# Minibinder substitutions against a GP-PDE domain protein

The target is a GP-PDE domain-containing protein from Oceanospirillaceae.

Target sequence: MTDTPLADRLVAHRGYAARYPENTLLAVREALNAGAQFVEVDIQLSADHVVVVFHDDDTQRLCGQDGAVQALQRADLAALSCHYPSRFGENYRGETLATLAGLRLLMQQFPDVVFFIELKRGSIELFGRRAFLQAAASGLAAVRDQVVLISYDRPILQQAAELGWRIGAVQDHWPEADDQVLQQLKPEFLFLDVKALPAGPLAWQGVRLAVFEVADADQAQALMYRGVELVETFEIGEMRYALTCRQEALDAQ

Starting binder sequence: MEDKYEYESEAVKGMTKEERKEYWKRLFEEEMKALPREFKHVEERIAEEAKEKPDGKEWLKAYKEFEESFPKLAIELAKEYLAKIE

Predicted complex (target, then binder):
């Protein structure tokens, strides 16, 4: 939209999830290595209140084993192989679930990259907002300048904002013009499902728009021209390459 | 004496002082054991990248920076965990 290159307006959704098991340190490191300027990950809470980087409430899809993340101790979660076997077979067997300590180490090596950290509703429901936010804030304090906390849950975002965190709201539908909860919350970012966007130009009260899930570079570029600032994709490497090529063609004209 | 953690963490709510010390100590020890495993495939990727380099200087730099980050993180985590038990 501005002078920012098109390829720098992408968010690596759960890291480089198209090629590596989502939300792992491997997927995050490979997204950073591919040049991502924005990375998104999901966090949950273990039974003993340790923040782990993981999308689902249960462990079946990503680890091939029955279980609930919130019902397992951190030590039990650390023993799981979270290699996403239905997608990647045995290629990444032994990849373990990450904690905020590991994520923080990677973040500190790329200090200009912004991380969107999503607090998942399953852990909010089971542990409460105060417990989850305290654990997340504690683990992210050292990298606070790189973090935007995001969630579907408006009250946890209000609590995060009161503690001085940058926040983004996630929702599936376009907001009403007079959505007073969103107006009072004043999130820096609004994350929206690409499938639920209205026609025409996209703007809502000056908020920075991010749209998920997009894997088509032409679609991403069209959304950016309509007013979307950031496009979230599982395919960060492929999308960066395609948009870089488009940007070079534009600059040559 | 030290008021930085005056408000009770929900993780340790209802625990005695000794139970809180053991809880934080356990979490710290578990994290130190887990970190190398969390990075296992990352380290393998760095090593494979190094085999593709003609003179190895970029690999040595990347590997040294990565390895030097572990002791620094460990010290920072130790200080943070100690602050929670004081």

All structures and changes in binding described here are computed predictions, and none has been checked by experiment.

## The loop and helix 2, with neighbouring positions

Predicted affinity rises with Ser9Phe/Ala34Phe/Arg45Lys. In the binder's loop, Ser9 only grazes target Gln134, whereas Phe9 rests against Gln134 and Ser138. On helix 2, Phe34 reaches target Arg74, Ala75 and Ala78, which alanine does not. Lys45 gives up a salt bridge to target Glu30 but avoids the like charge of target Arg29. The rings plausibly help by burying more surface, though no substitution is tested alone. This variant becomes the parent sequence.

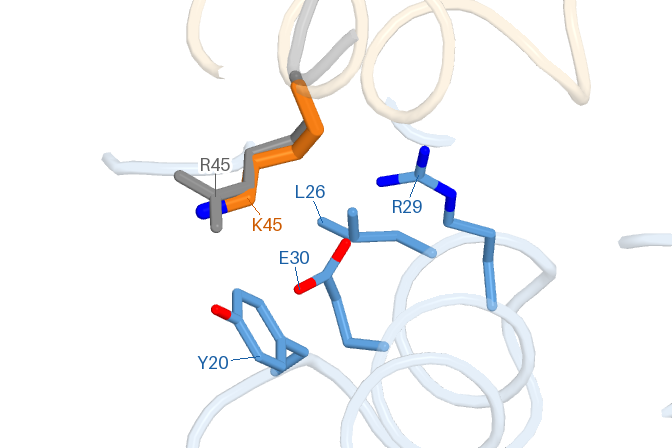
Arg45Lys, with the old side chain in gray, the new one in orange, and target Tyr20, Leu26, Arg29 and Glu30 in blue. Dashes in these pictures mark polar contacts in a single prediction; the discussion ignores those that don't recur across predictions.

Leu27Arg/Phe39Ala/His41Arg is expected to hurt greatly. The binder docks differently, with positions 39 and 41 disengaged and Arg27 near the like charge of target Arg74. One likely contributor is the loss of Phe39, which covers a hydrophobic patch of target Leu25, Gly102, Leu105 and Leu106.

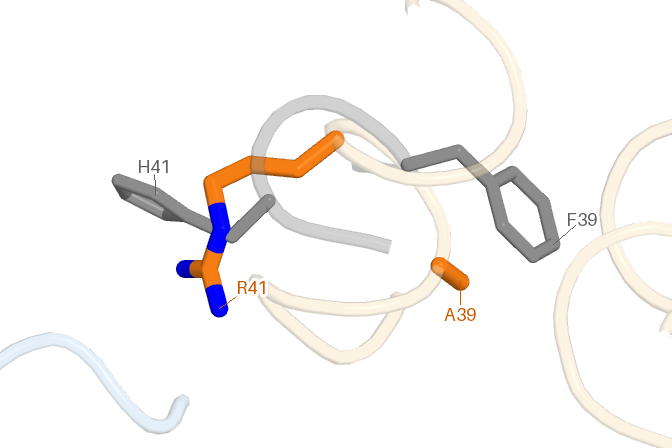
His41Arg and Phe39Ala, with the old binder overlaid on the new pose.

Ala11Val/Glu49Asp leaves predicted affinity about the same and is not kept. Val11 touches target His49 as alanine does. The shorter Asp49 loses a salt bridge to target Arg29 and a hydrogen bond to Asn33, perhaps offset by a new bridge from binder Lys45 to target Glu30.

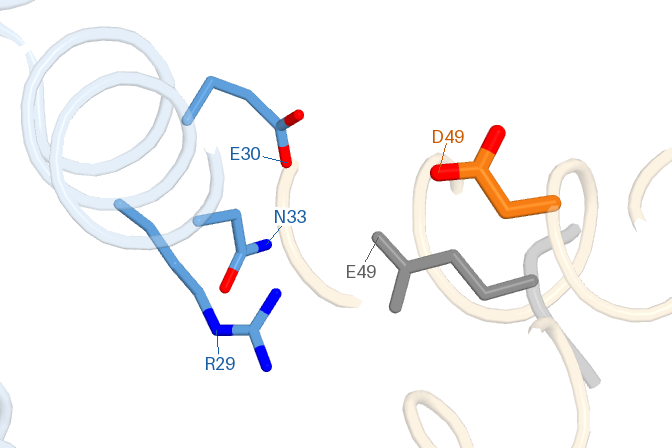
Glu49Asp beside target Arg29, Glu30 and Asn33.

The predicted effect of Lys4Ile/Glu65Lys/Ser69Ala is strongly negative, and the binder cannot be placed reliably. Of the original residues, only Ser69 on helix 3 has a steady partner, target Leu105, so the contacts do little to explain the drop.

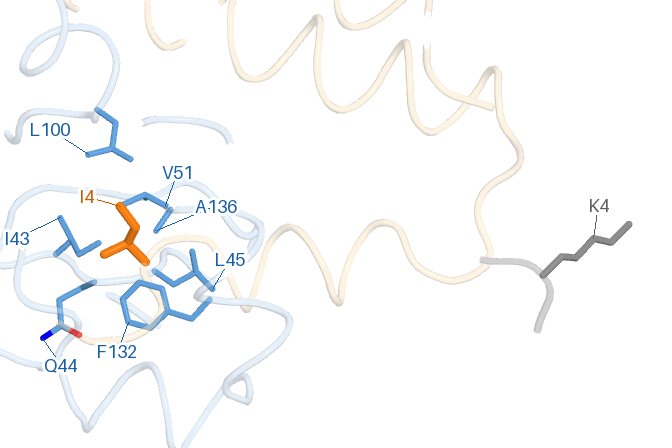
Lys4Ile overlaid on the parent's pose, with target residues including Ile43, Leu45 and Phe132.

With Glu31Asp/His41Arg, predicted affinity falls sharply. The pose shifts, and both positions disengage: Glu31 normally hydrogen-bonds to target Thr99, and His41 to target Glu95. Binder Glu38 also loses its salt bridge to target Arg74. Aspartate may be too short to stand in for Glu31.

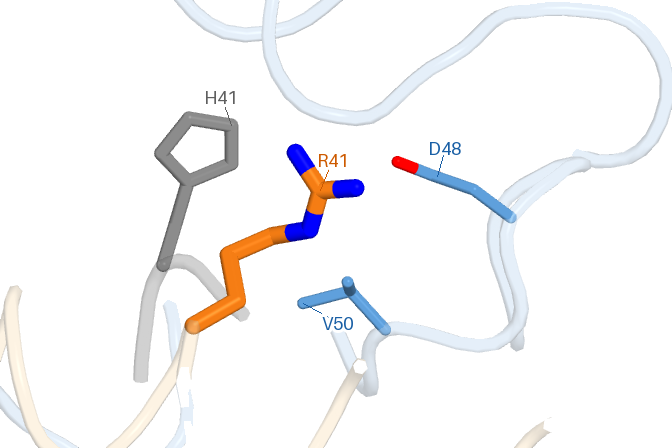
His41Arg with target Asp48 and Val50, the old binder overlaid on the new pose.

Glu30Trp/Ile46Gln/Glu49Tyr is expected to hurt badly, and no dependable pose emerges. It removes a binder acid from beside target Asp48, which might seem useful, but also removes the charge that pairs with target Arg29. Ile46 hardly reaches the target, so a polar residue there may instead disturb the binder's own packing.

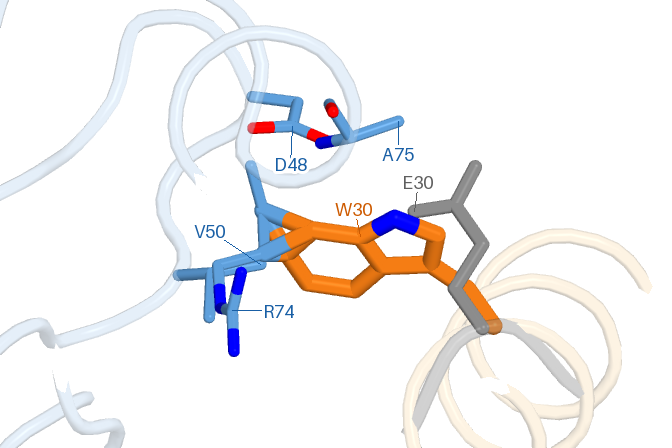
Glu30Trp near target Asp48, Val50, Arg74 and Ala75.

Tyr23His/Arg26Ile/Glu49Trp has a large negative predicted effect and leaves the docking uncertain. In the parent sequence, Tyr23 hydrogen-bonds to the backbone of target Asp48 while Arg26 pairs with its side chain. Neither isoleucine nor tryptophan can form a salt bridge, so polar links at both ends of helix 2 may be weakened.

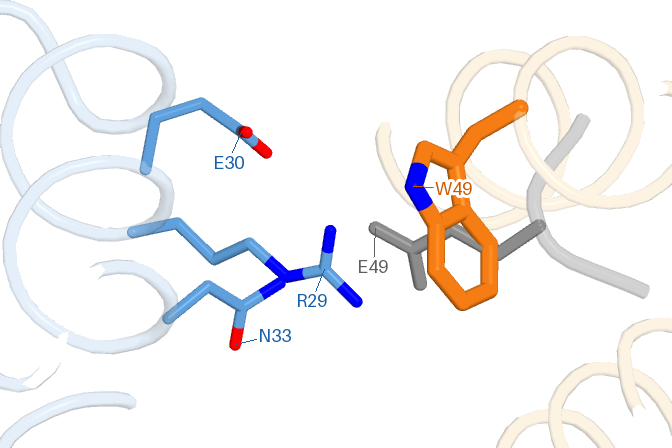
Glu49Trp overlaid on the parent's pose, beside target Arg29, Glu30 and Asn33.

Predicted affinity falls steeply with Glu10Leu/Lys45Tyr. Binder Glu10 lies against target Arg130 and Ala131 and forms a salt bridge with the arginine. Leu10 has no lasting contact, and the binder adopts another pose with Tyr45 on target Asn91 and Tyr92. Losing the charge may release the loop.

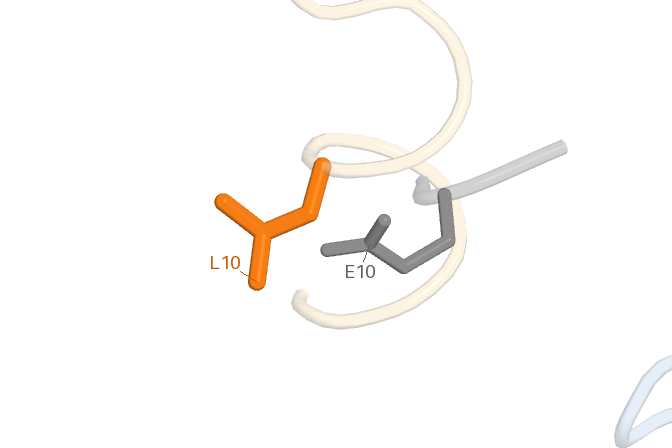
Glu10Leu, with the old binder overlaid on the new pose.

For Glu6Lys/Phe9Leu/Phe34Val, the predicted effect is strongly negative, with no trustworthy pose. Binder Glu6 has no steady partner, but both phenylalanines lie on target helices. Smaller aliphatic side chains probably cover those surfaces less well.

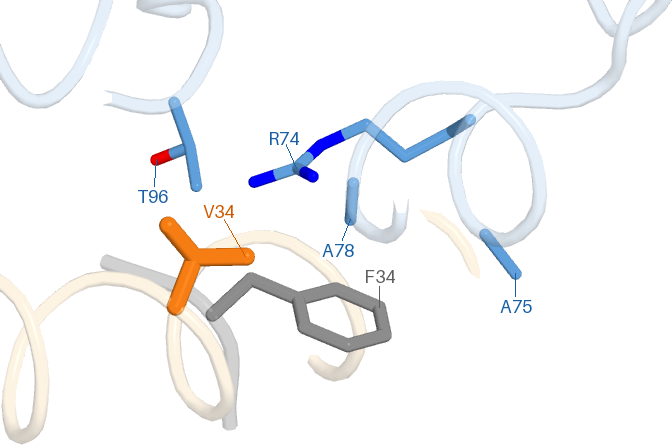
Phe34Val overlaid on the parent's pose, with target Arg74, Ala75, Ala78 and Thr96.

Leu27Arg/Lys45Arg is predicted to be roughly neutral, and the parent sequence stays. Arg27 still touches target Val50 and gains a salt bridge to Asp48, but binder Arg26 loses its own. Arg45 regains both the bridge to target Glu30 and the like-charge approach to Arg29. The trades appear to cancel.

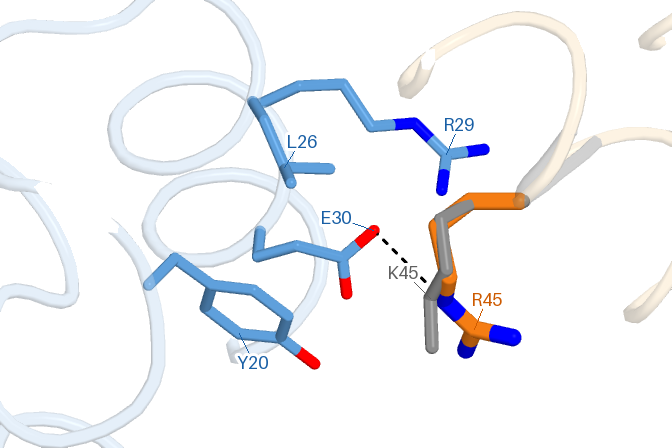
Lys45Arg among target Tyr20, Leu26, Arg29 and Glu30.

Phe9Ala/Ile46Ala/Ala74Asn is expected to hurt severely. Ala9 only brushes target Gln134 and no longer reaches Ser138, while binder Glu31 and Leu35 slip off target Ala101. Binder positions 46 and 74 have little or no target contact, so any harm from them is probably indirect.

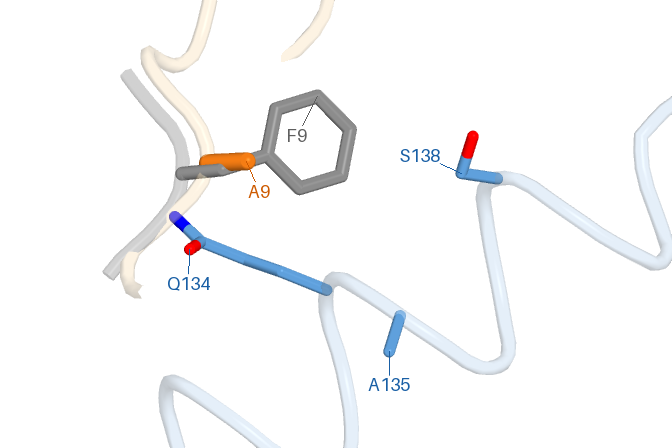
Phe9Ala beside target Gln134, Ala135 and Ser138.

## The face formed by helices 2 and 3

Glu31Ser/Leu73Trp lowers predicted affinity greatly and gives no reliable complex. Both original residues touch target Ala101, and Leu73 also meets target Arg104 and Leu105. Serine may fall short of target Thr99, and tryptophan may crowd the site.

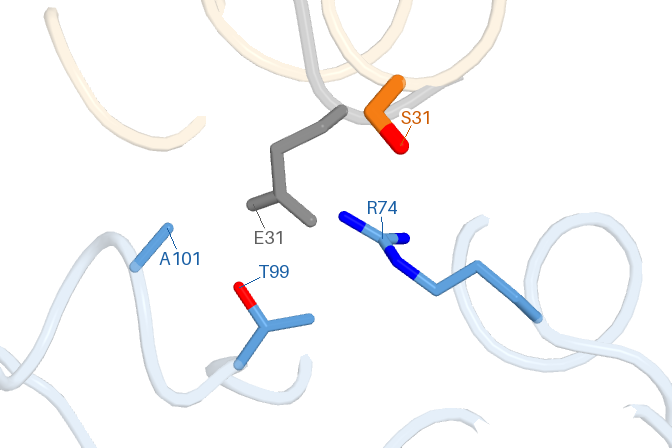
Glu31Ser overlaid on the parent's pose, with target Arg74, Thr99 and Ala101.

The predicted effect of Lys45Trp/Ile46Met/Glu49Ser is heavily negative, and the pose is unresolved. Binder Lys45 and Glu49 face the opposite charges of target Glu30 and Arg29. Removing both charges while adding a bulky ring may suit this polar patch poorly.

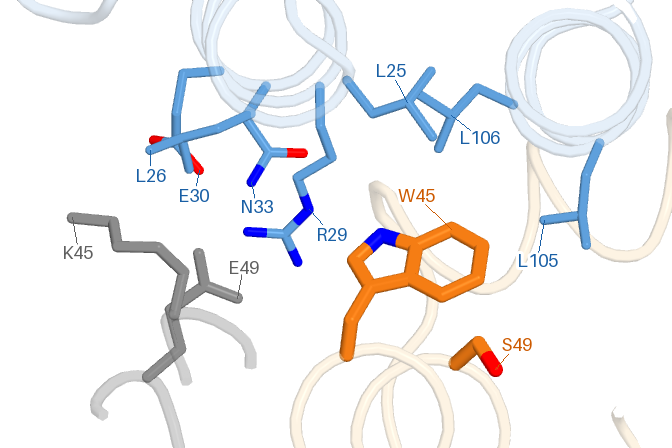
Lys45Trp and Glu49Ser overlaid on the parent's pose, with target residues including Leu26, Arg29, Glu30 and Asn33.

His41Arg/Glu65Lys is expected to help, and it becomes the new parent sequence. His41 touches target Leu26, Tyr92, Gly94 and Glu95. Arg41 keeps the last two and moves its hydrogen bond from Glu95 to the Gly94 backbone, a good acceptor for arginine. Lys65 makes no steady contact, yet its contribution cannot be separated. Both substitutions appear earlier in variants predicted to be far weaker, which suggests that their companions matter there.

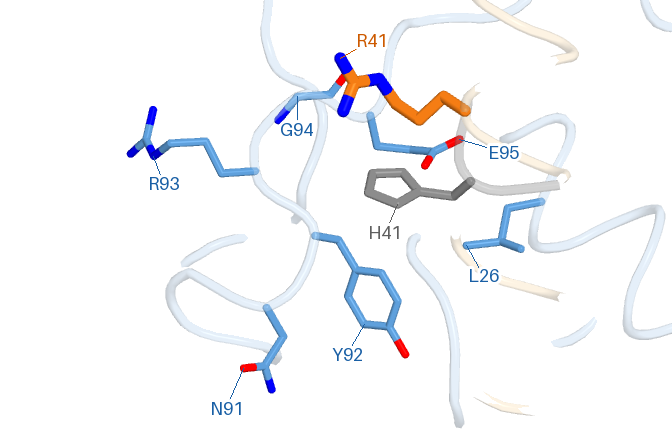
His41Arg beside target Leu26 and the stretch from Asn91 to Glu95.

Predicted affinity falls with Asp3Glu/Glu31Asp/Ala47Glu. Binder positions 3 and 47 stay clear of the target. Asp31 keeps the salt bridge that Glu31 now makes with target Arg74 but loses Thr99 and Ala101, suggesting that reach matters as well as charge.

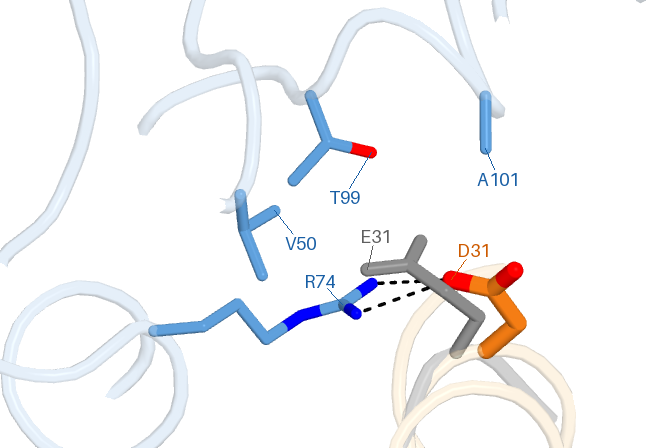
Glu31Asp with target Val50, Arg74, Thr99 and Ala101.

Glu49Asp/Phe66Leu has a large negative predicted effect, with no convincing placement of the binder. In this parent sequence, Glu49 hydrogen-bonds to target Tyr20, and Phe66 lies on target Leu105 and Gln109. Glu49Asp is tolerated earlier, which points toward the lost ring, although position 49 has since changed partners.

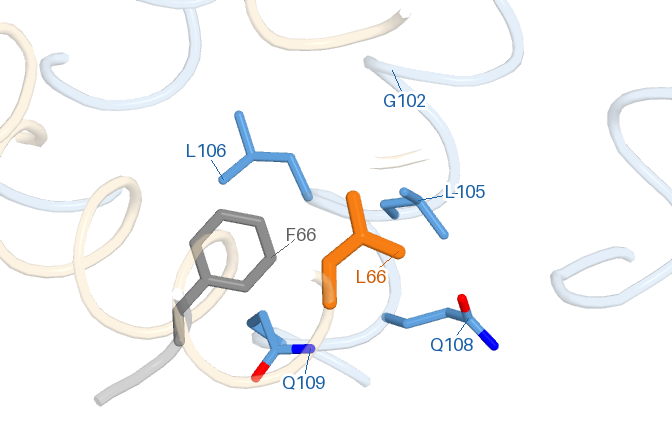
Phe66Leu overlaid on the parent's pose, with target residues including Leu105, Leu106 and Gln109.

## The whole interface

The best design carries Ser9Phe/Ala34Phe/His41Arg/Arg45Lys/Glu65Lys, and its predicted binding is far better than that of the starting binder.

Final binder sequence: MEDKYEYEFEAVKGMTKEERKEYWKRLFEEEMKFLPREFKRVEEKIAEEAKEKPDGKEWLKAYKKFEESFPKLAIELAKEYLAKIE

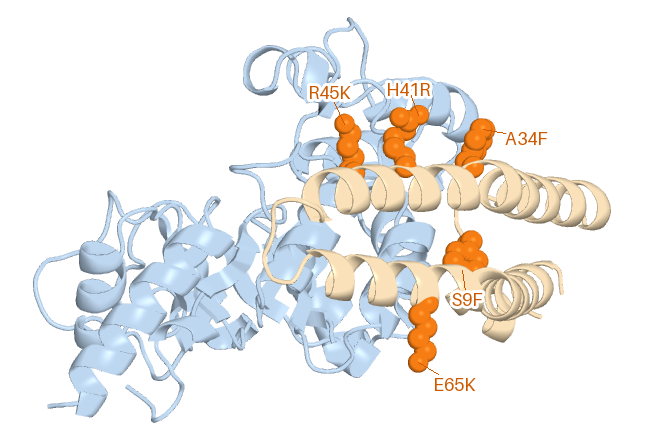
The final complex, with the target in pale blue, the binder in pale orange and the substituted side chains as orange spheres.

The predictions favor a hydrophobic centre in which binder Phe39, Phe66, Phe70, Leu73 and Leu77 gather around target Leu105. Aromatic rings at binder positions 9 and 34 extend the packing to target Gln134 and Ala75. Around these, the favored binder pairs Glu10 with target Arg130, Tyr23 and Arg26 with target Asp48, and Glu31 with target Arg74 and Thr99. Arg41, introduced together with Lys65, reaches the target's Gly94 loop, and binder position 45 accepts lysine or arginine.

The predictions disfavor shrinking the binder's phenylalanines at 9, 34, 39 or 66, shortening Glu31, removing the charge at 10 or 26, and placing large aromatics at 30, 45, 49 or 73. Every variant combines substitutions, so each of these preferences remains an inference.